User: The target is prefoldin subunit beta from the Asgard group: MNMSQNISRQLEDKLKQYQTLQQKLMSVQQQIQQMKVEQIEIEKALKEIKELPEDEQCYRNIGRIMVKSTIKDTKTKLTDRKELIETRIELSQKSHDKIQKQFTELEQTIRSSLERSDAEKAS

The starting nanobody, numbered sequentially like the target, is: QVQLVESGGGLVQAGGSLRLSCAASGRTFNVFTMAWFRRAPGKEREFVAAINLYGGTLYYTDSVKGRFTISRDHAKNTVSLQMNSLRPEDTAVYYCAASQYMLPVRRLFSSWGQGTRVTVSA

Model: All structures and binding outcomes here are computer predictions, not measurements.

User: In the binder's CDR3, Y101 rests against target Y18. Is the Y101Q mutant predicted to bind better?

Model: No, far worse, and it has no reliable pose. Glutamine probably cannot replace the broad aromatic surface that meets target Y18.

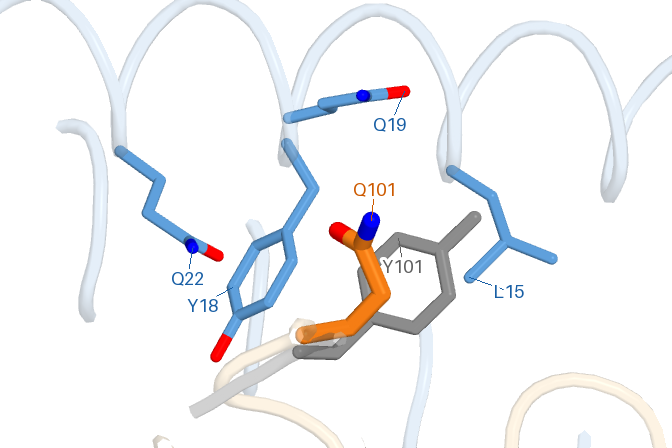
Y101Q is shown with the old side chain gray, the new one orange, and target L15, Y18, Q19 and Q22 blue. The close-ups each come from a single predicted structure, whose polar contacts are dashed; the text follows the consensus of the predictions, so the two can differ.

User: Binder L108 touches target L15. Does L108I favour binding or disfavour it?

Model: The prediction disfavours it, leaving the pose uncertain. Isoleucine is similarly hydrophobic but branches nearer the backbone, so shape may matter here.

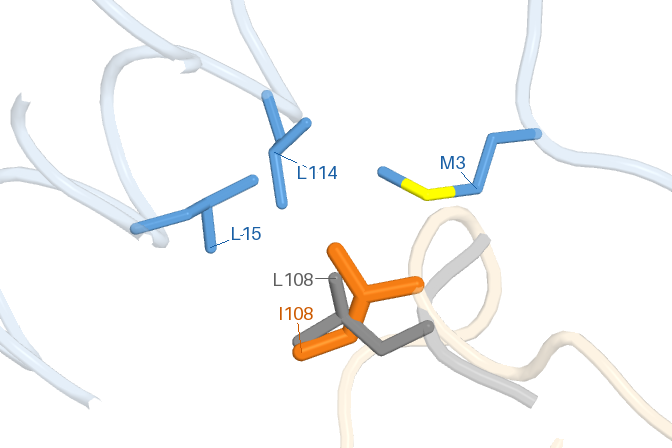
L108I is shown beside target M3, L15 and L114.

User: Binder L103 contacts target Y18, E107 and I110, and its backbone hydrogen-bonds to that tyrosine. What happens with L103V?

Model: Predicted binding decreases, and no dependable pose emerges. Valine may be too short to span those residues.

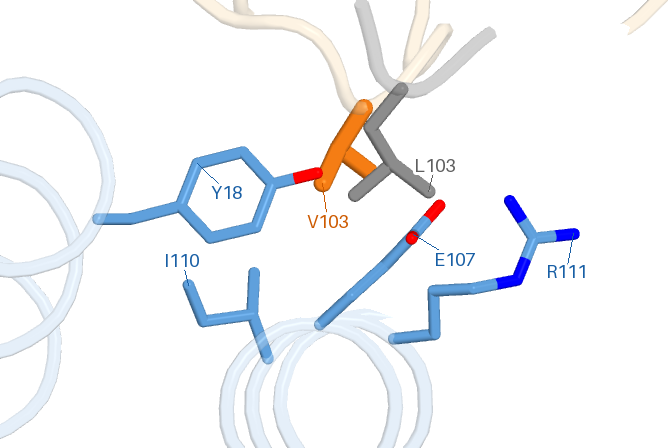
L103V appears among target Y18, E107, I110 and R111.

User: Binder Q100 and M102 both form backbone hydrogen bonds to target Q22. M102 also contacts target Q22, M26 and F103, while L108 meets target L15. Which way does affinity move with Q100S, M102G and L108S?

Model: Downward, in the prediction, with no clear placement. Losing two hydrophobic side chains is a plausible cause, though the three effects cannot be separated.

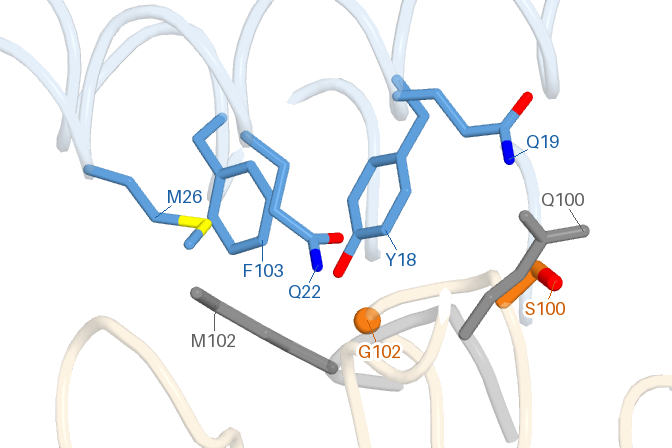
M102G and Q100S are shown with target Y18, Q19, Q22, M26 and F103.

User: Binder Y54, in CDR2, lies against target M26, and Y101 against target Y18. Would Y54W with Y101A hurt binding?

Model: Yes, it is predicted to hurt badly, and the pose is unresolved. Removing the ring at 101 echoes Y101Q, although the bulkier W54 could contribute.

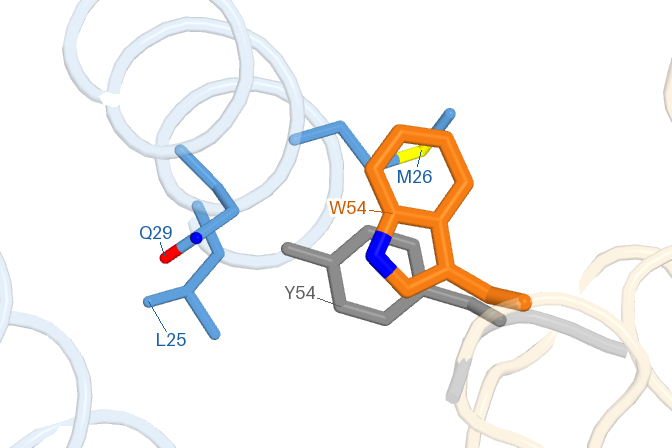
Y54W is overlaid on the earlier pose beside target L25, M26 and Q29.

User: Binder P104, in CDR3, only grazes target R111. Is P104V predicted to be the better binder?

Model: Yes, and it replaces the starting sequence as the working design. V104 still only grazes that arginine, but binder R107 gains a hydrogen bond to the backbone of target L114. Removing proline's constraint may let the loop settle differently.

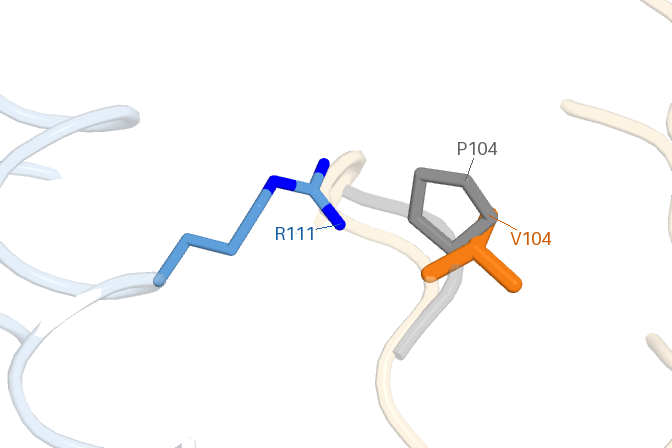
P104V is shown next to target R111.

User: Does Y54F, at the binder's contact with target M26, favour binding or disfavour it?

Model: Neither, it seems: predicted binding is similar, so the working design keeps Y54. F54 still meets target M26, suggesting the hydroxyl is dispensable. Binder R107 loses its new hydrogen bond, so that bond alone may not explain the gain from P104V.

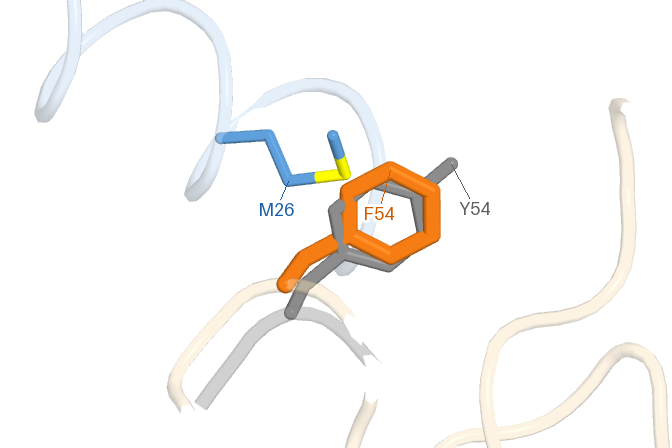
Y54F is shown against target M26.

User: Binder L103 sits against target Y18, E107 and I110. Binder R107 hydrogen-bonds to target S117 and the L114 backbone, and forms a salt bridge with target D118. What happens with L103Y plus R107V?

Model: Predicted binding falls sharply, with no trustworthy pose. Valine cannot form the salt bridge, and tyrosine may crowd its site; either could be responsible.

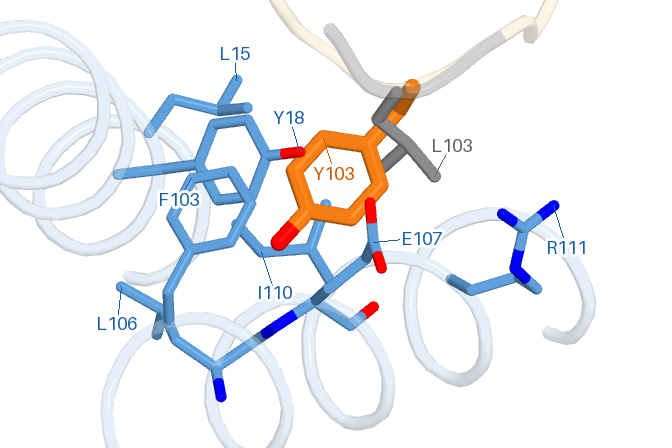
L103Y is overlaid on the earlier pose near target Y18, E107, I110 and R111.

User: Binder F32, in CDR1, currently touches target Q22, and L103 retains target Y18, E107 and I110. Where does affinity go with F32M and L103M?

Model: Upward, as modelled, and both join the working design. M32 contacts target M26 instead, while M103 keeps leucine's contacts and adds target R111. Flexible, unbranched methionine may follow the helical surface better, though neither substitution is tested alone.

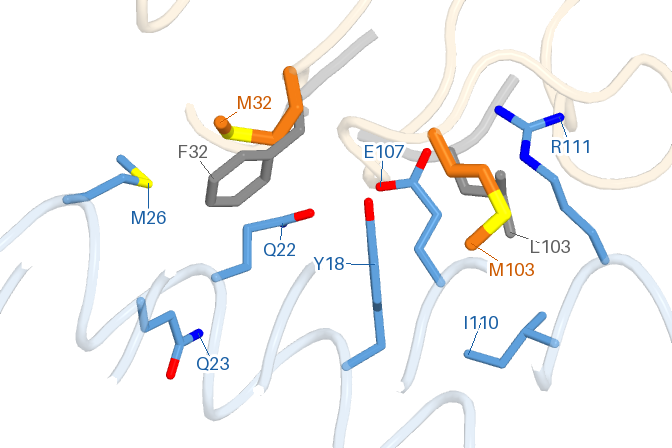
L103M and F32M appear with target Y18, Q22, M26, E107, I110 and R111.

User: Binder Y54 now contacts target L25, M26 and Q29, hydrogen-bonding to the L25 backbone. Neighbouring G55 has no steady contact, and M102 meets target Q22, M26 and F103. Would Y54F, G55D and M102W hurt?

Model: No, they are predicted to help, and all three are carried forward. W102 keeps methionine's contacts and adds target L25. F54 loses the hydrogen bond and lies against target M26, Q29 and Q30, while D55 finds no consistent partner. Tryptophan may cover the hydrophobic patch more fully, but the gain belongs to the trio.

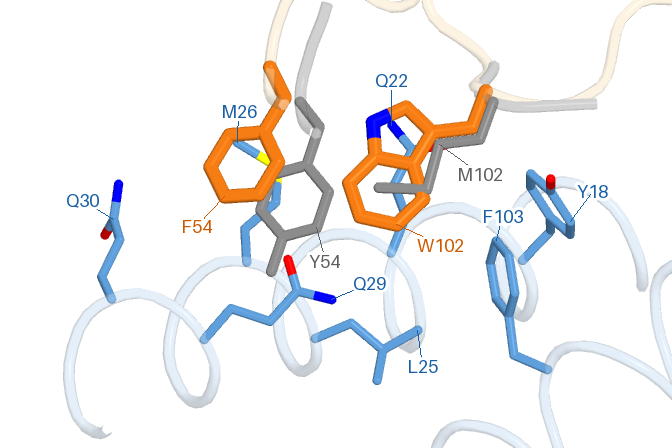
M102W and Y54F are shown with target Q22, L25, M26, Q29, Q30 and F103.

User: Binder F54 covers target M26, Q29 and Q30, and W102 covers target Q22, L25, M26 and F103. Is a mutant with F54H and W102Y predicted to bind better?

Model: No, worse. H54 retains only target M26. Y102 keeps the backbone bond and touches target Y18 and F103, but loses L25 and M26. Binder M32 gains target Q22, while L108 loses target L114. Smaller, more polar rings probably cover the patch less well.

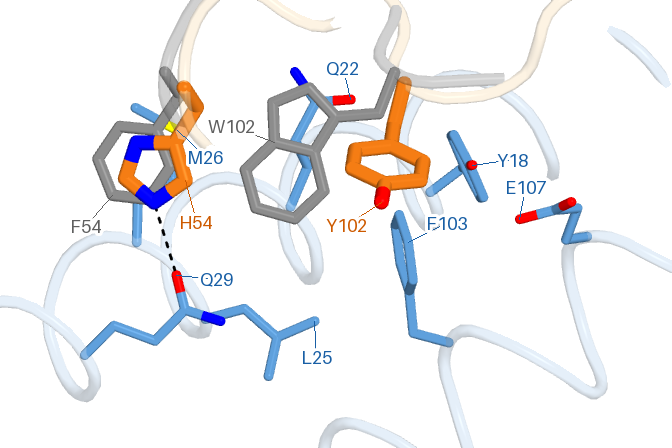
W102Y and F54H appear beside target Y18, Q22, L25, M26, Q29 and F103.

User: Starting from those same F54 and W102 contacts, does F54Y with W102G favour binding?

Model: The prediction strongly disfavours it. Y54 touches only target M26, and G102 keeps just the backbone bond to target Q22, which binder M32 now also touches. Since tyrosine and phenylalanine are comparable at 54 earlier, losing tryptophan's packing is the likelier cause.

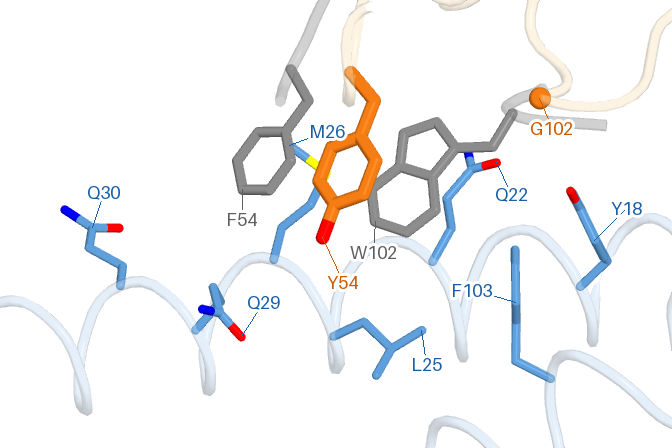
W102G and F54Y are shown with target Q22, L25, M26, Q29, Q30 and F103.

User: Binder M32 touches target M26, Y101 now spans target L15, Y18 and Q19, and W102 covers its patch. What happens with M32T, Y101D and W102V?

Model: Computed binding drops steeply, without a credible pose. All three side chains shrink, and a charge replaces the ring at 101, probably stripping away much of the packing.

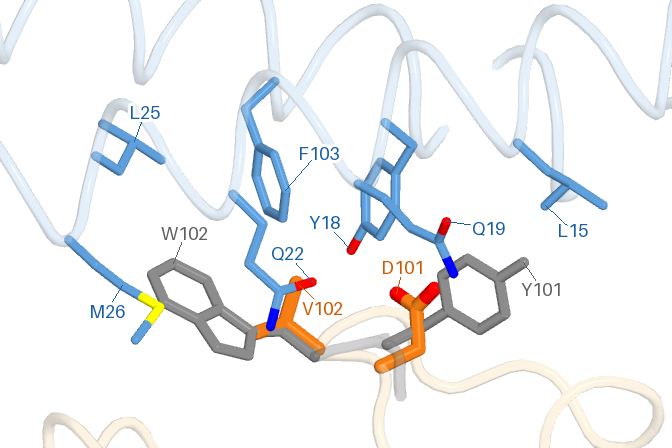
W102V and Y101D appear among target L15, Y18, Q19, Q22, L25, M26 and F103.

User: Binder M103 contacts target Y18, E107, I110 and R111, and L108 bridges target L15 and L114. Which way does affinity move with M103R and L108Y?

Model: Far downward, by prediction, and the placement is uncertain. Arginine might pair with target E107, but it also brings charge near target I110 and R111. Tyrosine may be too large between the leucines.

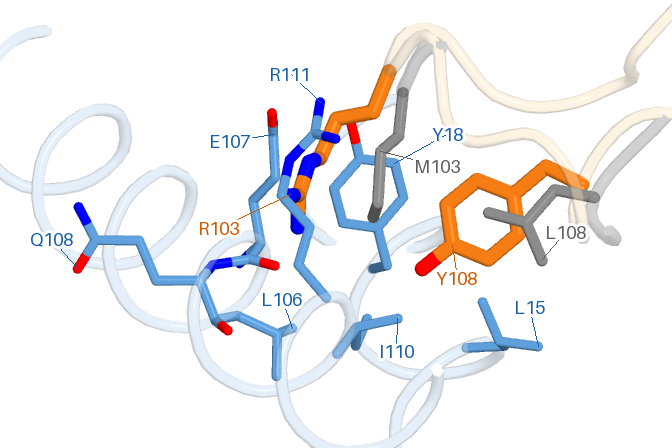
M103R and L108Y are overlaid on the earlier pose near target L15, Y18, E107, I110 and R111.

User: Would Y101T hurt, given that binder Y101 lies across target L15, Y18 and Q19?

Model: Yes, it is predicted to hurt. T101 reaches only target Y18, and binder M103 loses its backbone bond to that residue. The ring may both supply contact and steady the loop.

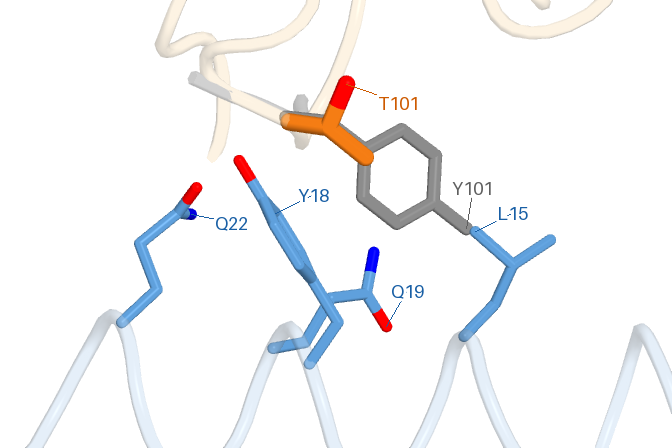
Y101T is shown beside target L15, Y18, Q19 and Q22.

User: Binder Q100 touches and hydrogen-bonds to target Q19, and its backbone bonds to target Q22. Is Q100S predicted to bind better?

Model: No, comparably, so Q100 stays. Serine keeps both hydrogen bonds and adds a backbone bond to target Q19, but loses the packing there, and binder L108 loses target L114. Hydrogen bonding may matter more than length at 100.

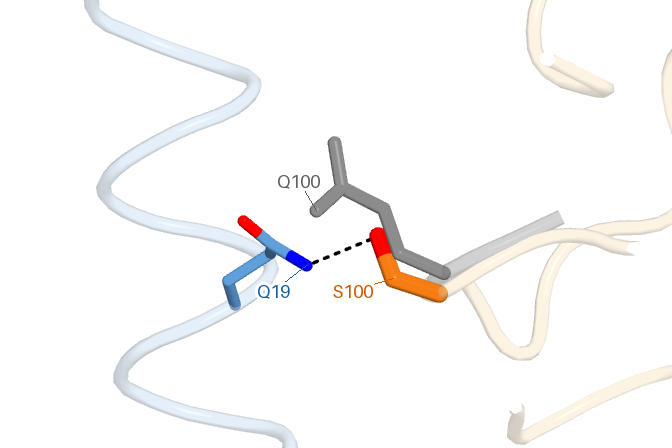
Q100S is shown with target Q19.

User: Which design is best overall?

Model: The one carrying F32M, Y54F, G55D, M102W, L103M and P104V. It is predicted to bind far better than the start, with moderate confidence in its interface: QVQLVESGGGLVQAGGSLRLSCAASGRTFNVMTMAWFRRAPGKEREFVAAINLFDGTLYYTDSVKGRFTISRDHAKNTVSLQMNSLRPEDTAVYYCAASQYWMVVRRLFSSWGQGTRVTVSA

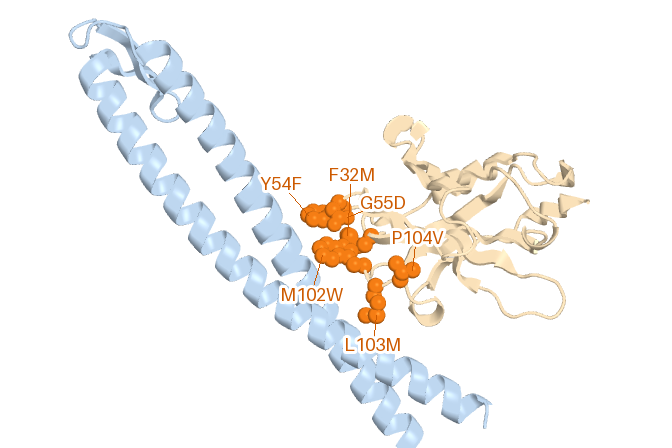
The final complex shows the target pale blue, the binder pale orange and the substituted side chains as orange spheres.

User: What does this target want from a binder?

Model: The predictions favour a largely hydrophobic CDR3 lying along the target's helices, with backbone hydrogen bonds to target Y18 and Q22. They favour tyrosine at 101 against target L15, Y18 and Q19, and leucine at 108 between target L15 and L114. Valine is preferred over proline at 104, while either glutamine or serine serves at 100.

Evidence from combined substitutions points to tryptophan at 102 over target L25, M26 and F103, a flexible nonpolar chain at 103, and hydrophobic residues at 32 and 54 around target M26. It also supports keeping binder R107 opposite target D118.

The predictions argue against losing the ring at 101, or placing valine at 103 or isoleucine at 108. Combinations that shrink 102, or put tyrosine or arginine at 103, also fare poorly.